Side-chain recognition between a nanobody and a bacterial DUF3223 protein

A surface that mixes hydrocarbon, charge and exposed backbone poses a chemical problem: a binder must cover the nonpolar parts while compensating any polar group it takes from water. The target here, a bacterial DUF3223 domain-containing protein, presents such a site where a helix meets neighboring loops.

Target: MARGRPVILKTRSFDKKGDASKYFAEMLNRYRPGETVSEEDALDLASLLERHPESVEKIGDGIHHFEVQAADYATQCFRVVRLDGTWDKFSYHTCISTEPALVD

Starting nanobody: QLQLVESGGGLVQAGGSMRLSCAASRNSIILEMGWHRQAPGKQRELVAKILLGKTDYADSVKGRFTISRDNTKNTVYLQMNSLKVEDTAVYYCAADSLSTGKEYWGQGTQVTVSS

Structure prediction before any mutation:
């Protein structure tokens, strides 16, 4: 049975990458630039961000909260705000496309 | 640094009830919270945990203990009913933080059940 690879987060699972992409695109579209992501949505974003190939750098000393910011071409993206008040943007697409390391 | 602060321990007679509380010291993105215990001379064991509303209990406490969580306060509770002498232990709060990727532990609170 040929299926897309599942995306398994600590908070929820998706049968395939397209399902995860739709979920996070819909999450992003519930916010406007400058808004803080809700506590419930932040659980999903924190779990997702762990998959990012640069997760160590993005997280830094720790996640305080998430926001939505304006991006190129009149779009928007998520950003992680760290415990020290610094921040960085990240692509949920990159998080979804990155496969977690397998044992062996 | 995330700190977990337990309260509610003490001395109670067998058959009695006690409620433990544990609060995280700051708003943090905390995935799972729970309680473990360690009796003298024994290994620390899971008592109860809660993840996104789903609870899990050690067999020895099922039906007697109830874990609950107030997500708005990052606070977890353990309601302990029908206490037995074998429930005597130091009870530790634990939390798995998504903010830091680390597991945190409280200093523990003594629960002593007398016959």
């Amino acid at each position: 049975m040929a299926r897309g690879r599942p995306v398994i987060l600590k908070t929820r699972s998706f049968d395939k990458k397209g399902d995860a992409s739709k979920y996070f695109a819909e999450m992003l579209n519930r916010y406007r630039p400058g808004e803080t992501v809700s506590e419930e949505d932040a659980l999903d974003l924190a779990s997702l961000l762990e998959r990012h190939p640069e997760s160590v750098e993005k997280i830094g000393d720790g996640i305080h909260h998430f926001e939505v910011q304006a991006a190129d071409y009149a779009t928007q993206c998520f950003r992680v705000v760290r415990l020290d008040g610094t921040w960085d943007k990240f692509s949920y697409h990159t998080c979804i496309s990155t496969e977690p390391a397998l044992v062996d | 640094q995330l700190q977990l602060v337990e309260s509610g321990g003490g001395l109670v007679q067998a058959g009695g009830s006690m409620r433990l509380s544990c609060a995280a010291s700051r708003n943090s993105i905390i995935l799972e919270m729970g309680w473990h215990r360690q009796a003298p001379g024994k290994q620390r064991e899971l008592v109860a945990k809660i993840l996104l509303g789903k609870t899990d209990y050690a067999d020895s406490v099922k039906g007697r203990f109830t874990i609950s969580r107030d997500n708005t306060k990052n606070t977890v509770y353990l309601q302990m009913n029908s206490l037995k002498v074998e429930d005597t232990a130091v009870y530790y709060c634990a939390a798995d933080s998504l903010s830091t990727g680390k597991e945190y532990w409280g200093q523990g609170t003594q629960v002593t059940v007398s016959s």

All structures and binding effects described here are computed, not measured. Numbering runs sequentially along each chain rather than by an antibody scheme.

The starting nanobody is the first working design. In its CDR1 loop, Ile29 rests against target Ala42, Leu43, Ala46, Ile63 and Phe66, and Leu31 against target Lys10. Leu52 in CDR2 meets target Thr11. In CDR3, Leu98 covers target Leu43 and Ala46, while Ser99 hydrogen-bonds to target Ile63. Each variant makes one substitution in the working design and is compared with it.

The p.Ser99Val variant is assessed; the predicted verdict is strongly detrimental. Serine lies against target Ile63 and bonds to that residue's backbone through its own backbone and its hydroxyl. Valine is branched and lacks the hydroxyl, either of which could matter, but the variant yields no reliable docking geometry.

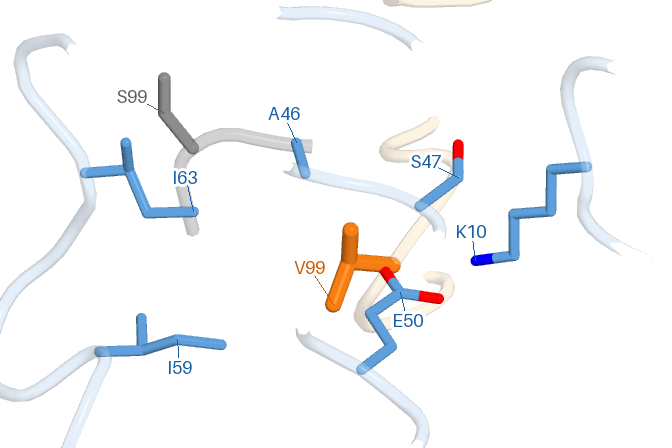
p.Ser99Val overlaid on the earlier pose, with the old side chain gray, the new one orange and target residues, including Glu50 and Ile63, blue. In every panel, a dashed line is a polar contact in that particular model; the discussion ignores those that don't recur across predictions.

In the binder, p.Ser99Trp is expected to lower affinity for the target sharply. The complex cannot be modelled with confidence. An indole is probably too bulky for serine's place beside target Ile63.

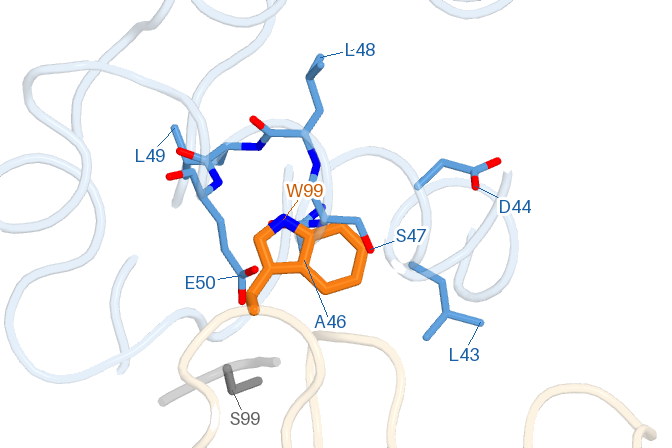
p.Ser99Trp overlaid on the earlier pose, near target Leu43, Ala46 and Glu50.

Here p.Ile29Leu is examined. Predicted binding is enhanced by it, and it enters the working design. Leucine retains contact with target Ala42, Leu43 and Ile63 but gives up Ala46 and Phe66. Moving the branch point away from the backbone may ease the fit, though the contacts alone do not explain the gain.

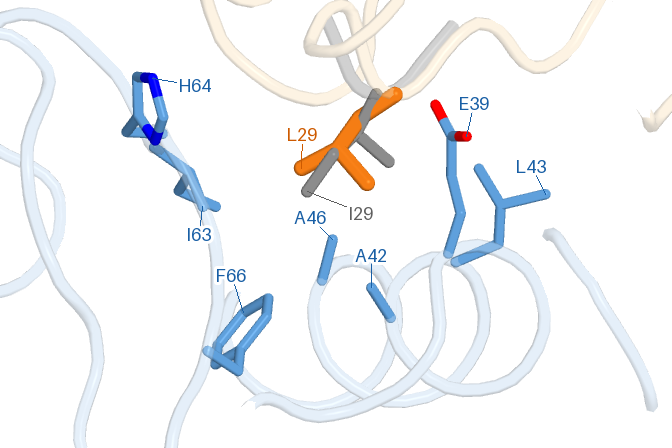
p.Ile29Leu with target Ala42, Leu43, Ala46, Ile63 and Phe66.

For p.Lys54Ile, the computed verdict is essentially inconsequential, and lysine stays. Neither side chain at this CDR2 position engages the target consistently, which probably explains why losing the charge matters little.

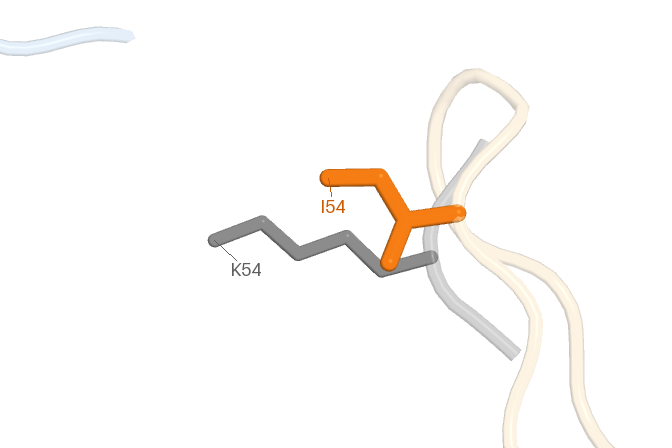
p.Lys54Ile, with no target residue close enough to draw.

The substitution p.Ser99Ile is expected to lower affinity greatly. No dependable pose emerges. Like valine, isoleucine offers only hydrocarbon where serine's hydroxyl bonds to the backbone of target Ile63.

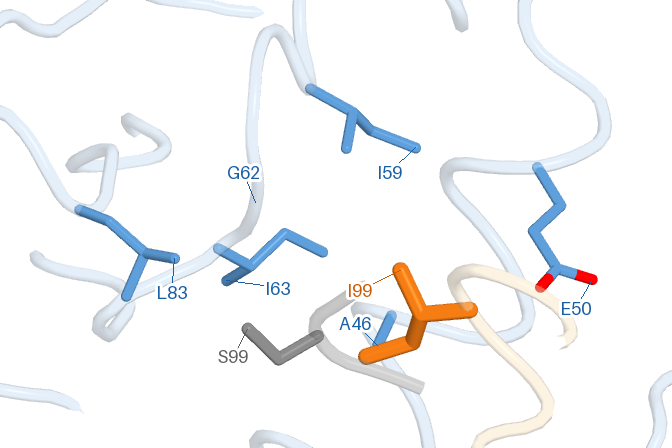
p.Ser99Ile overlaid on the earlier pose, near target Ile59, Ile63 and Leu83.

When p.Ser99Thr is examined, predicted binding is diminished, and serine stays. Threonine preserves the backbone and hydroxyl bonds to target Ile63 and also reaches target Leu83. The retained hydroxyl may explain why the loss is milder than with valine, while the added methyl perhaps strains a close fit.

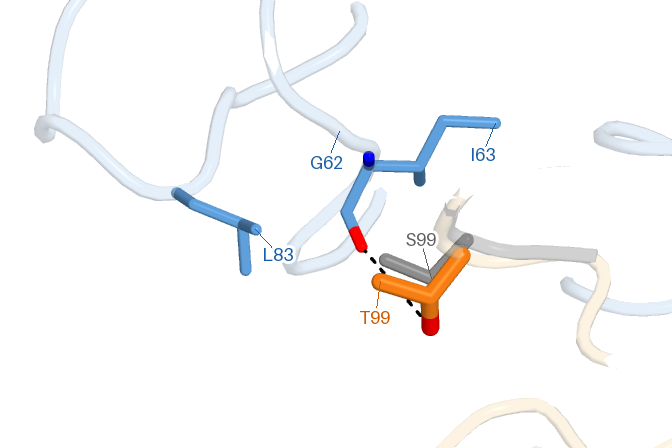
p.Ser99Thr with target Gly62, Ile63 and Leu83.

The predicted verdict on p.Leu98Arg is strongly detrimental. Leucine covers target Leu43 and Ala46, a nonpolar patch of helix that presumably cannot repay the cost of stripping water from a guanidinium group. The variant's placement is too uncertain to confirm this.

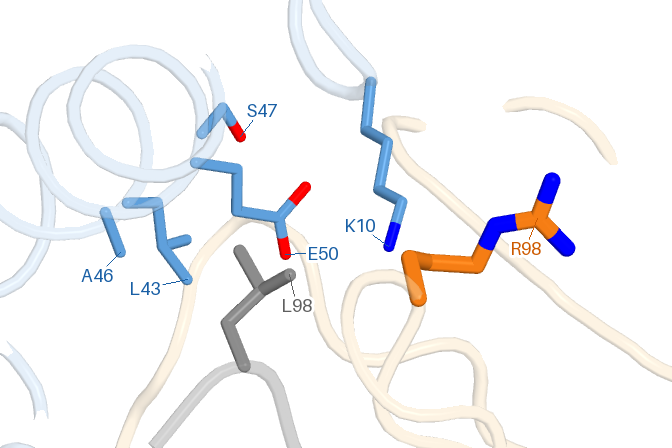
p.Leu98Arg overlaid on the earlier pose, near target Leu43 and Ala46.

In the binder, p.Ser99Arg is expected to reduce affinity severely. Arginine can donate hydrogen bonds, but its donors probably lie too far along the side chain to replace serine's at target Ile63. No trustworthy complex is obtained.

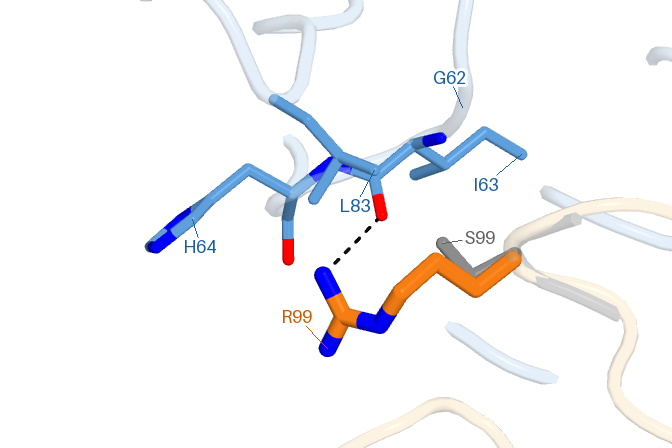
p.Ser99Arg with target Gly62, Ile63, His64 and Leu83.

Here p.Thr100Ile is examined. Modelled binding is greatly diminished by it. This CDR3 threonine only grazes target Asp61, Gly62 and Leu83, whereas isoleucine meets target Glu50 in a shifted pose. Binder Ser99 loses its hydrogen bonds to target Ile63, and binder Leu98 leaves target Leu43. CDR1 moves in: its Leu29 bonds backbone to backbone with target Ile63, while its Ser28 and Leu31 reach target Leu83 and Leu43, respectively. These replacements apparently do not compensate.

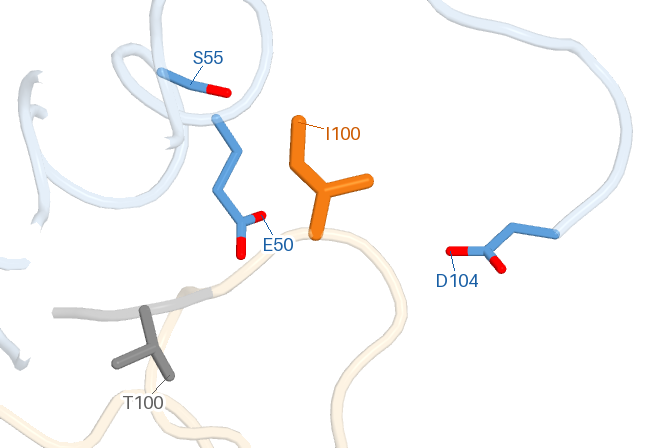
p.Thr100Ile with target Glu50, Ser55 and Asp104, the earlier binder overlaid on the new pose.

The p.Ser99Asp variant is assessed; the computed verdict is strongly detrimental. It has no well-defined pose. A carboxylate cannot donate a hydrogen bond as a hydroxyl does, so polarity alone seems insufficient beside the backbone of target Ile63.

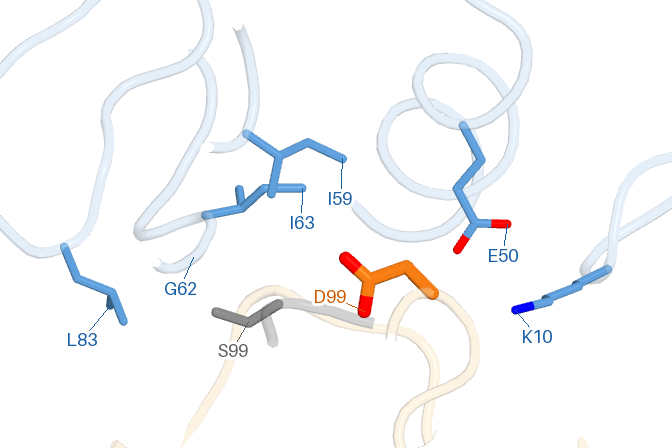
p.Ser99Asp overlaid on the earlier pose, near target Glu50, Gly62 and Ile63.

The substitution p.Arg26Leu is expected to leave affinity about intact, and is not carried forward. Neither residue at this CDR1 position makes lasting contact, so the new hydrocarbon apparently finds no target surface to cover.

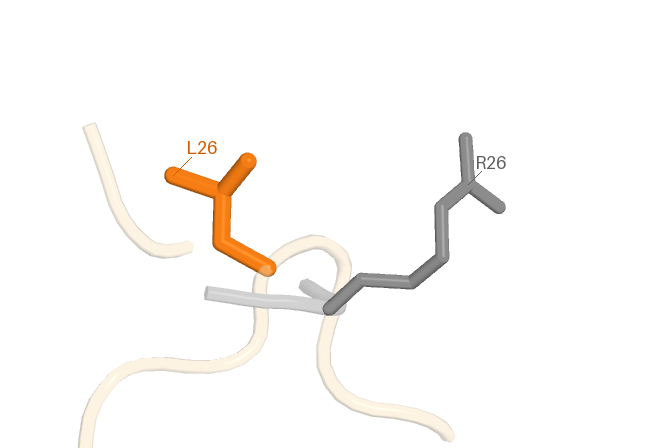
p.Arg26Leu, the earlier binder overlaid on the new pose, with no target residue in range.

When p.Leu29Phe is examined, predicted binding is diminished, and leucine stays. The ring keeps target Ala42 and Ile63, adds Ala46, His64, His65 and Phe66, and loses Leu43. Binder Leu31 gains target Thr11, but binder Leu98 also parts from target Leu43. The larger side chain may extend its own reach at the expense of the neighboring fit.

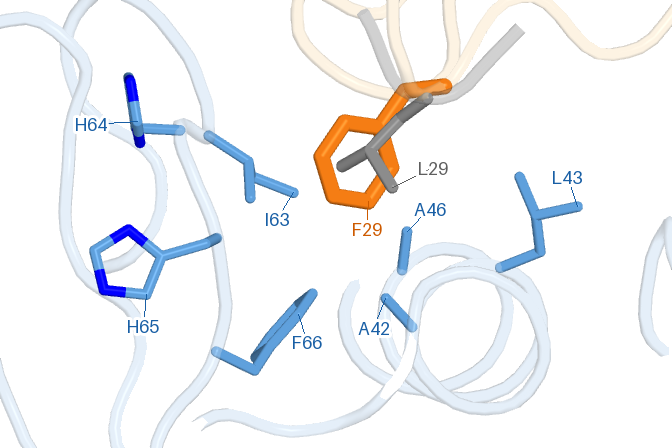
p.Leu29Phe with target Ala42, Leu43, His64, His65 and Phe66.

For p.Thr100Gln, the predicted verdict is strongly detrimental. Glutamine finds no stable partner, and the pose shifts. Again binder Ser99 loses its bonds to target Ile63 and binder Leu98 leaves target Leu43. Binder Leu29 and Leu31 take over those respective partners, and binder Leu51 meets target Thr11. Since unlike replacements cause similar rearrangements, threonine may help seat CDR3 despite its faint contact.

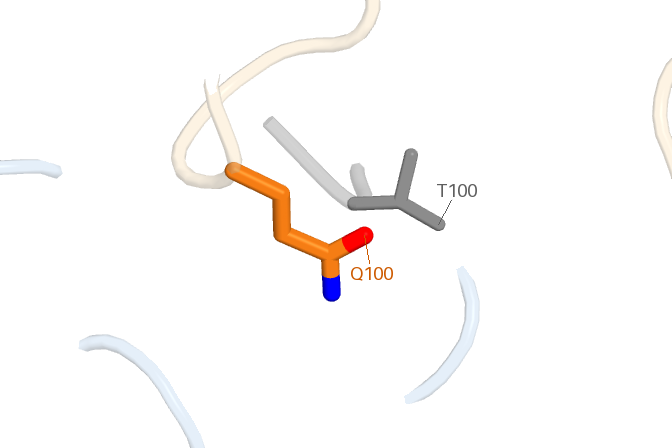
p.Thr100Gln, the earlier binder overlaid on the new pose, with no target residue in range.

In the binder, p.Asp96Tyr is expected to raise affinity for the target, and it joins the working design. Aspartate at this CDR3 position has no persistent contact, whereas tyrosine lies against target Lys10. An aromatic ring suits lysine's methylene chain and terminal charge, a plausible source of the gain.

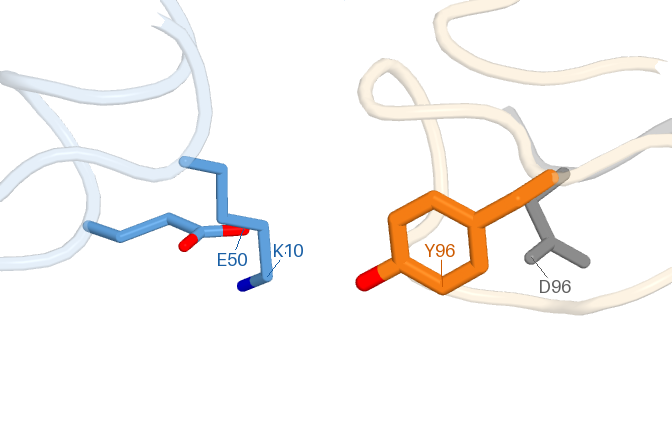
p.Asp96Tyr with target Lys10 and Glu50.

Here p.Ile30Pro is examined. Computed binding is greatly diminished by it. Isoleucine merely brushes target Leu43, so lost contact hardly explains why no reliable pose remains. Proline restricts the backbone and removes an amide hydrogen, which may distort CDR1.

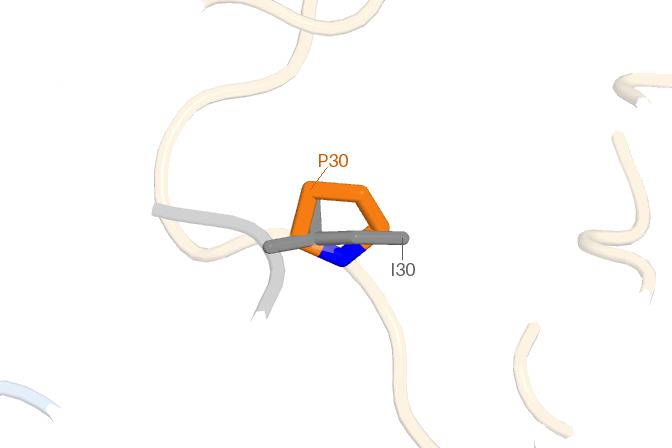
p.Ile30Pro overlaid on the earlier pose, with no target residue in range.

The predicted verdict on p.Leu98Tyr is strongly detrimental. The binder cannot be placed with confidence. Taken with the arginine result, this suggests that target Leu43 and Ala46 accommodate a compact aliphatic group better than a longer one with a polar tip.

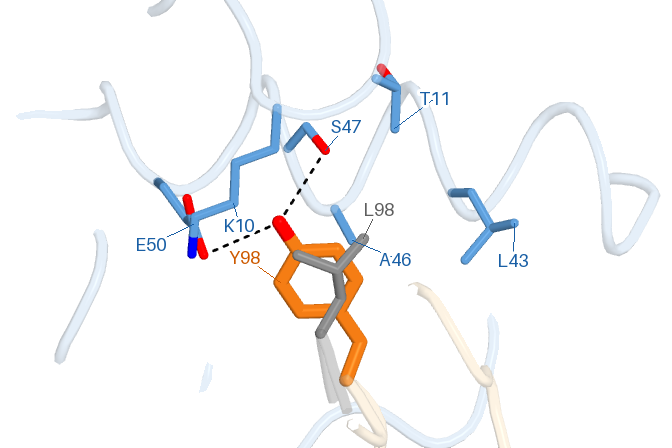
p.Leu98Tyr with target Leu43, Ala46, Ser47 and Glu50.

Repeated with binder Tyr96 present, p.Ser99Ile is again expected to lower affinity greatly. The pose remains unresolved, and the added contact with target Lys10 apparently cannot make up for losing serine's fit at target Ile63.

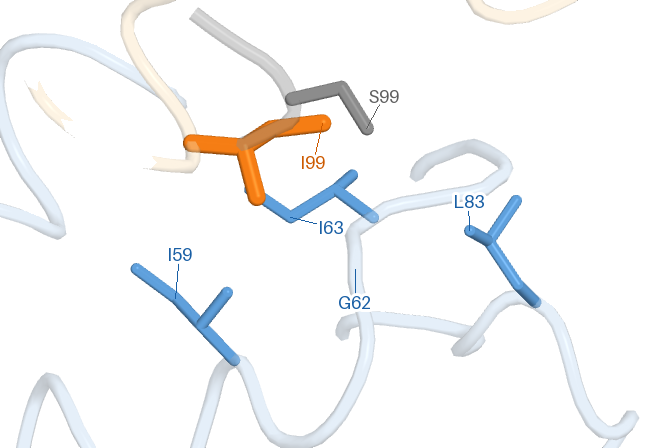
p.Ser99Ile with target Ile59, Gly62, Ile63 and Leu83.

Here p.Ser28Tyr is examined. Predicted binding is enhanced by it, and it is retained. Serine at this CDR1 position has no regular partner, but tyrosine reaches target Leu83. Covering that nonpolar loop residue seems to outweigh the accompanying loss of contact between binder Leu29 and target Leu43.

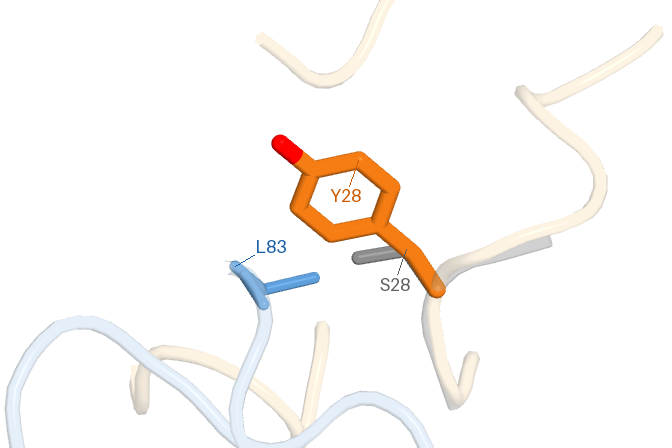
p.Ser28Tyr with target Leu83.

The best design overall combines p.Ser28Tyr, p.Ile29Leu and p.Asp96Tyr. It is predicted to bind far better than the start, with a confidently modelled interface.

Final nanobody: QLQLVESGGGLVQAGGSMRLSCAASRNYLILEMGWHRQAPGKQRELVAKILLGKTDYADSVKGRFTISRDNTKNTVYLQMNSLKVEDTAVYYCAAYSLSTGKEYWGQGTQVTVSS

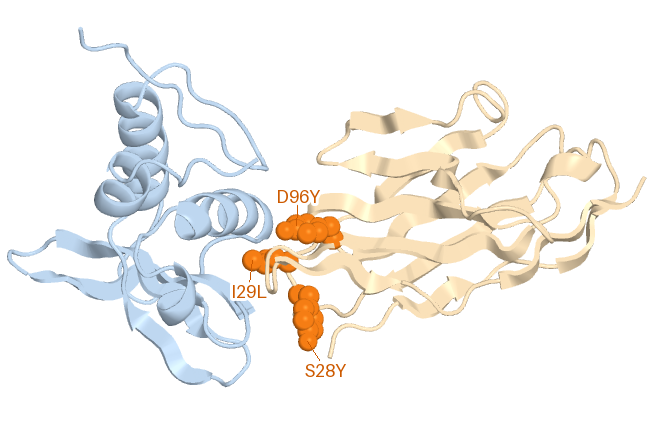
The final complex, with the target pale blue, the binder pale orange and side chains differing from the start as orange spheres.

The predictions favor a binder anchored through CDR3, with small, hydroxyl-bearing Ser99 bonded to the backbone of target Ile63, aliphatic Leu98 over target Leu43 and Ala46, and Thr100 kept beside them. At binder position 29, against target Ala42, they prefer leucine to isoleucine or phenylalanine. Around this core they favor tyrosines at binder positions 28 and 96, reaching target Leu83 and Lys10. Binder Asn27, Leu31 and Leu52 complete the interface at target His64, Lys10 and Thr11, respectively, though none is varied here.

The same predictions argue against added bulk, branching or charge at binder position 99, long polar-tipped residues at 98, isoleucine or glutamine at 100, and proline at 30. They show no clear benefit from hydrocarbon at positions 26 and 54, which stand clear of the target.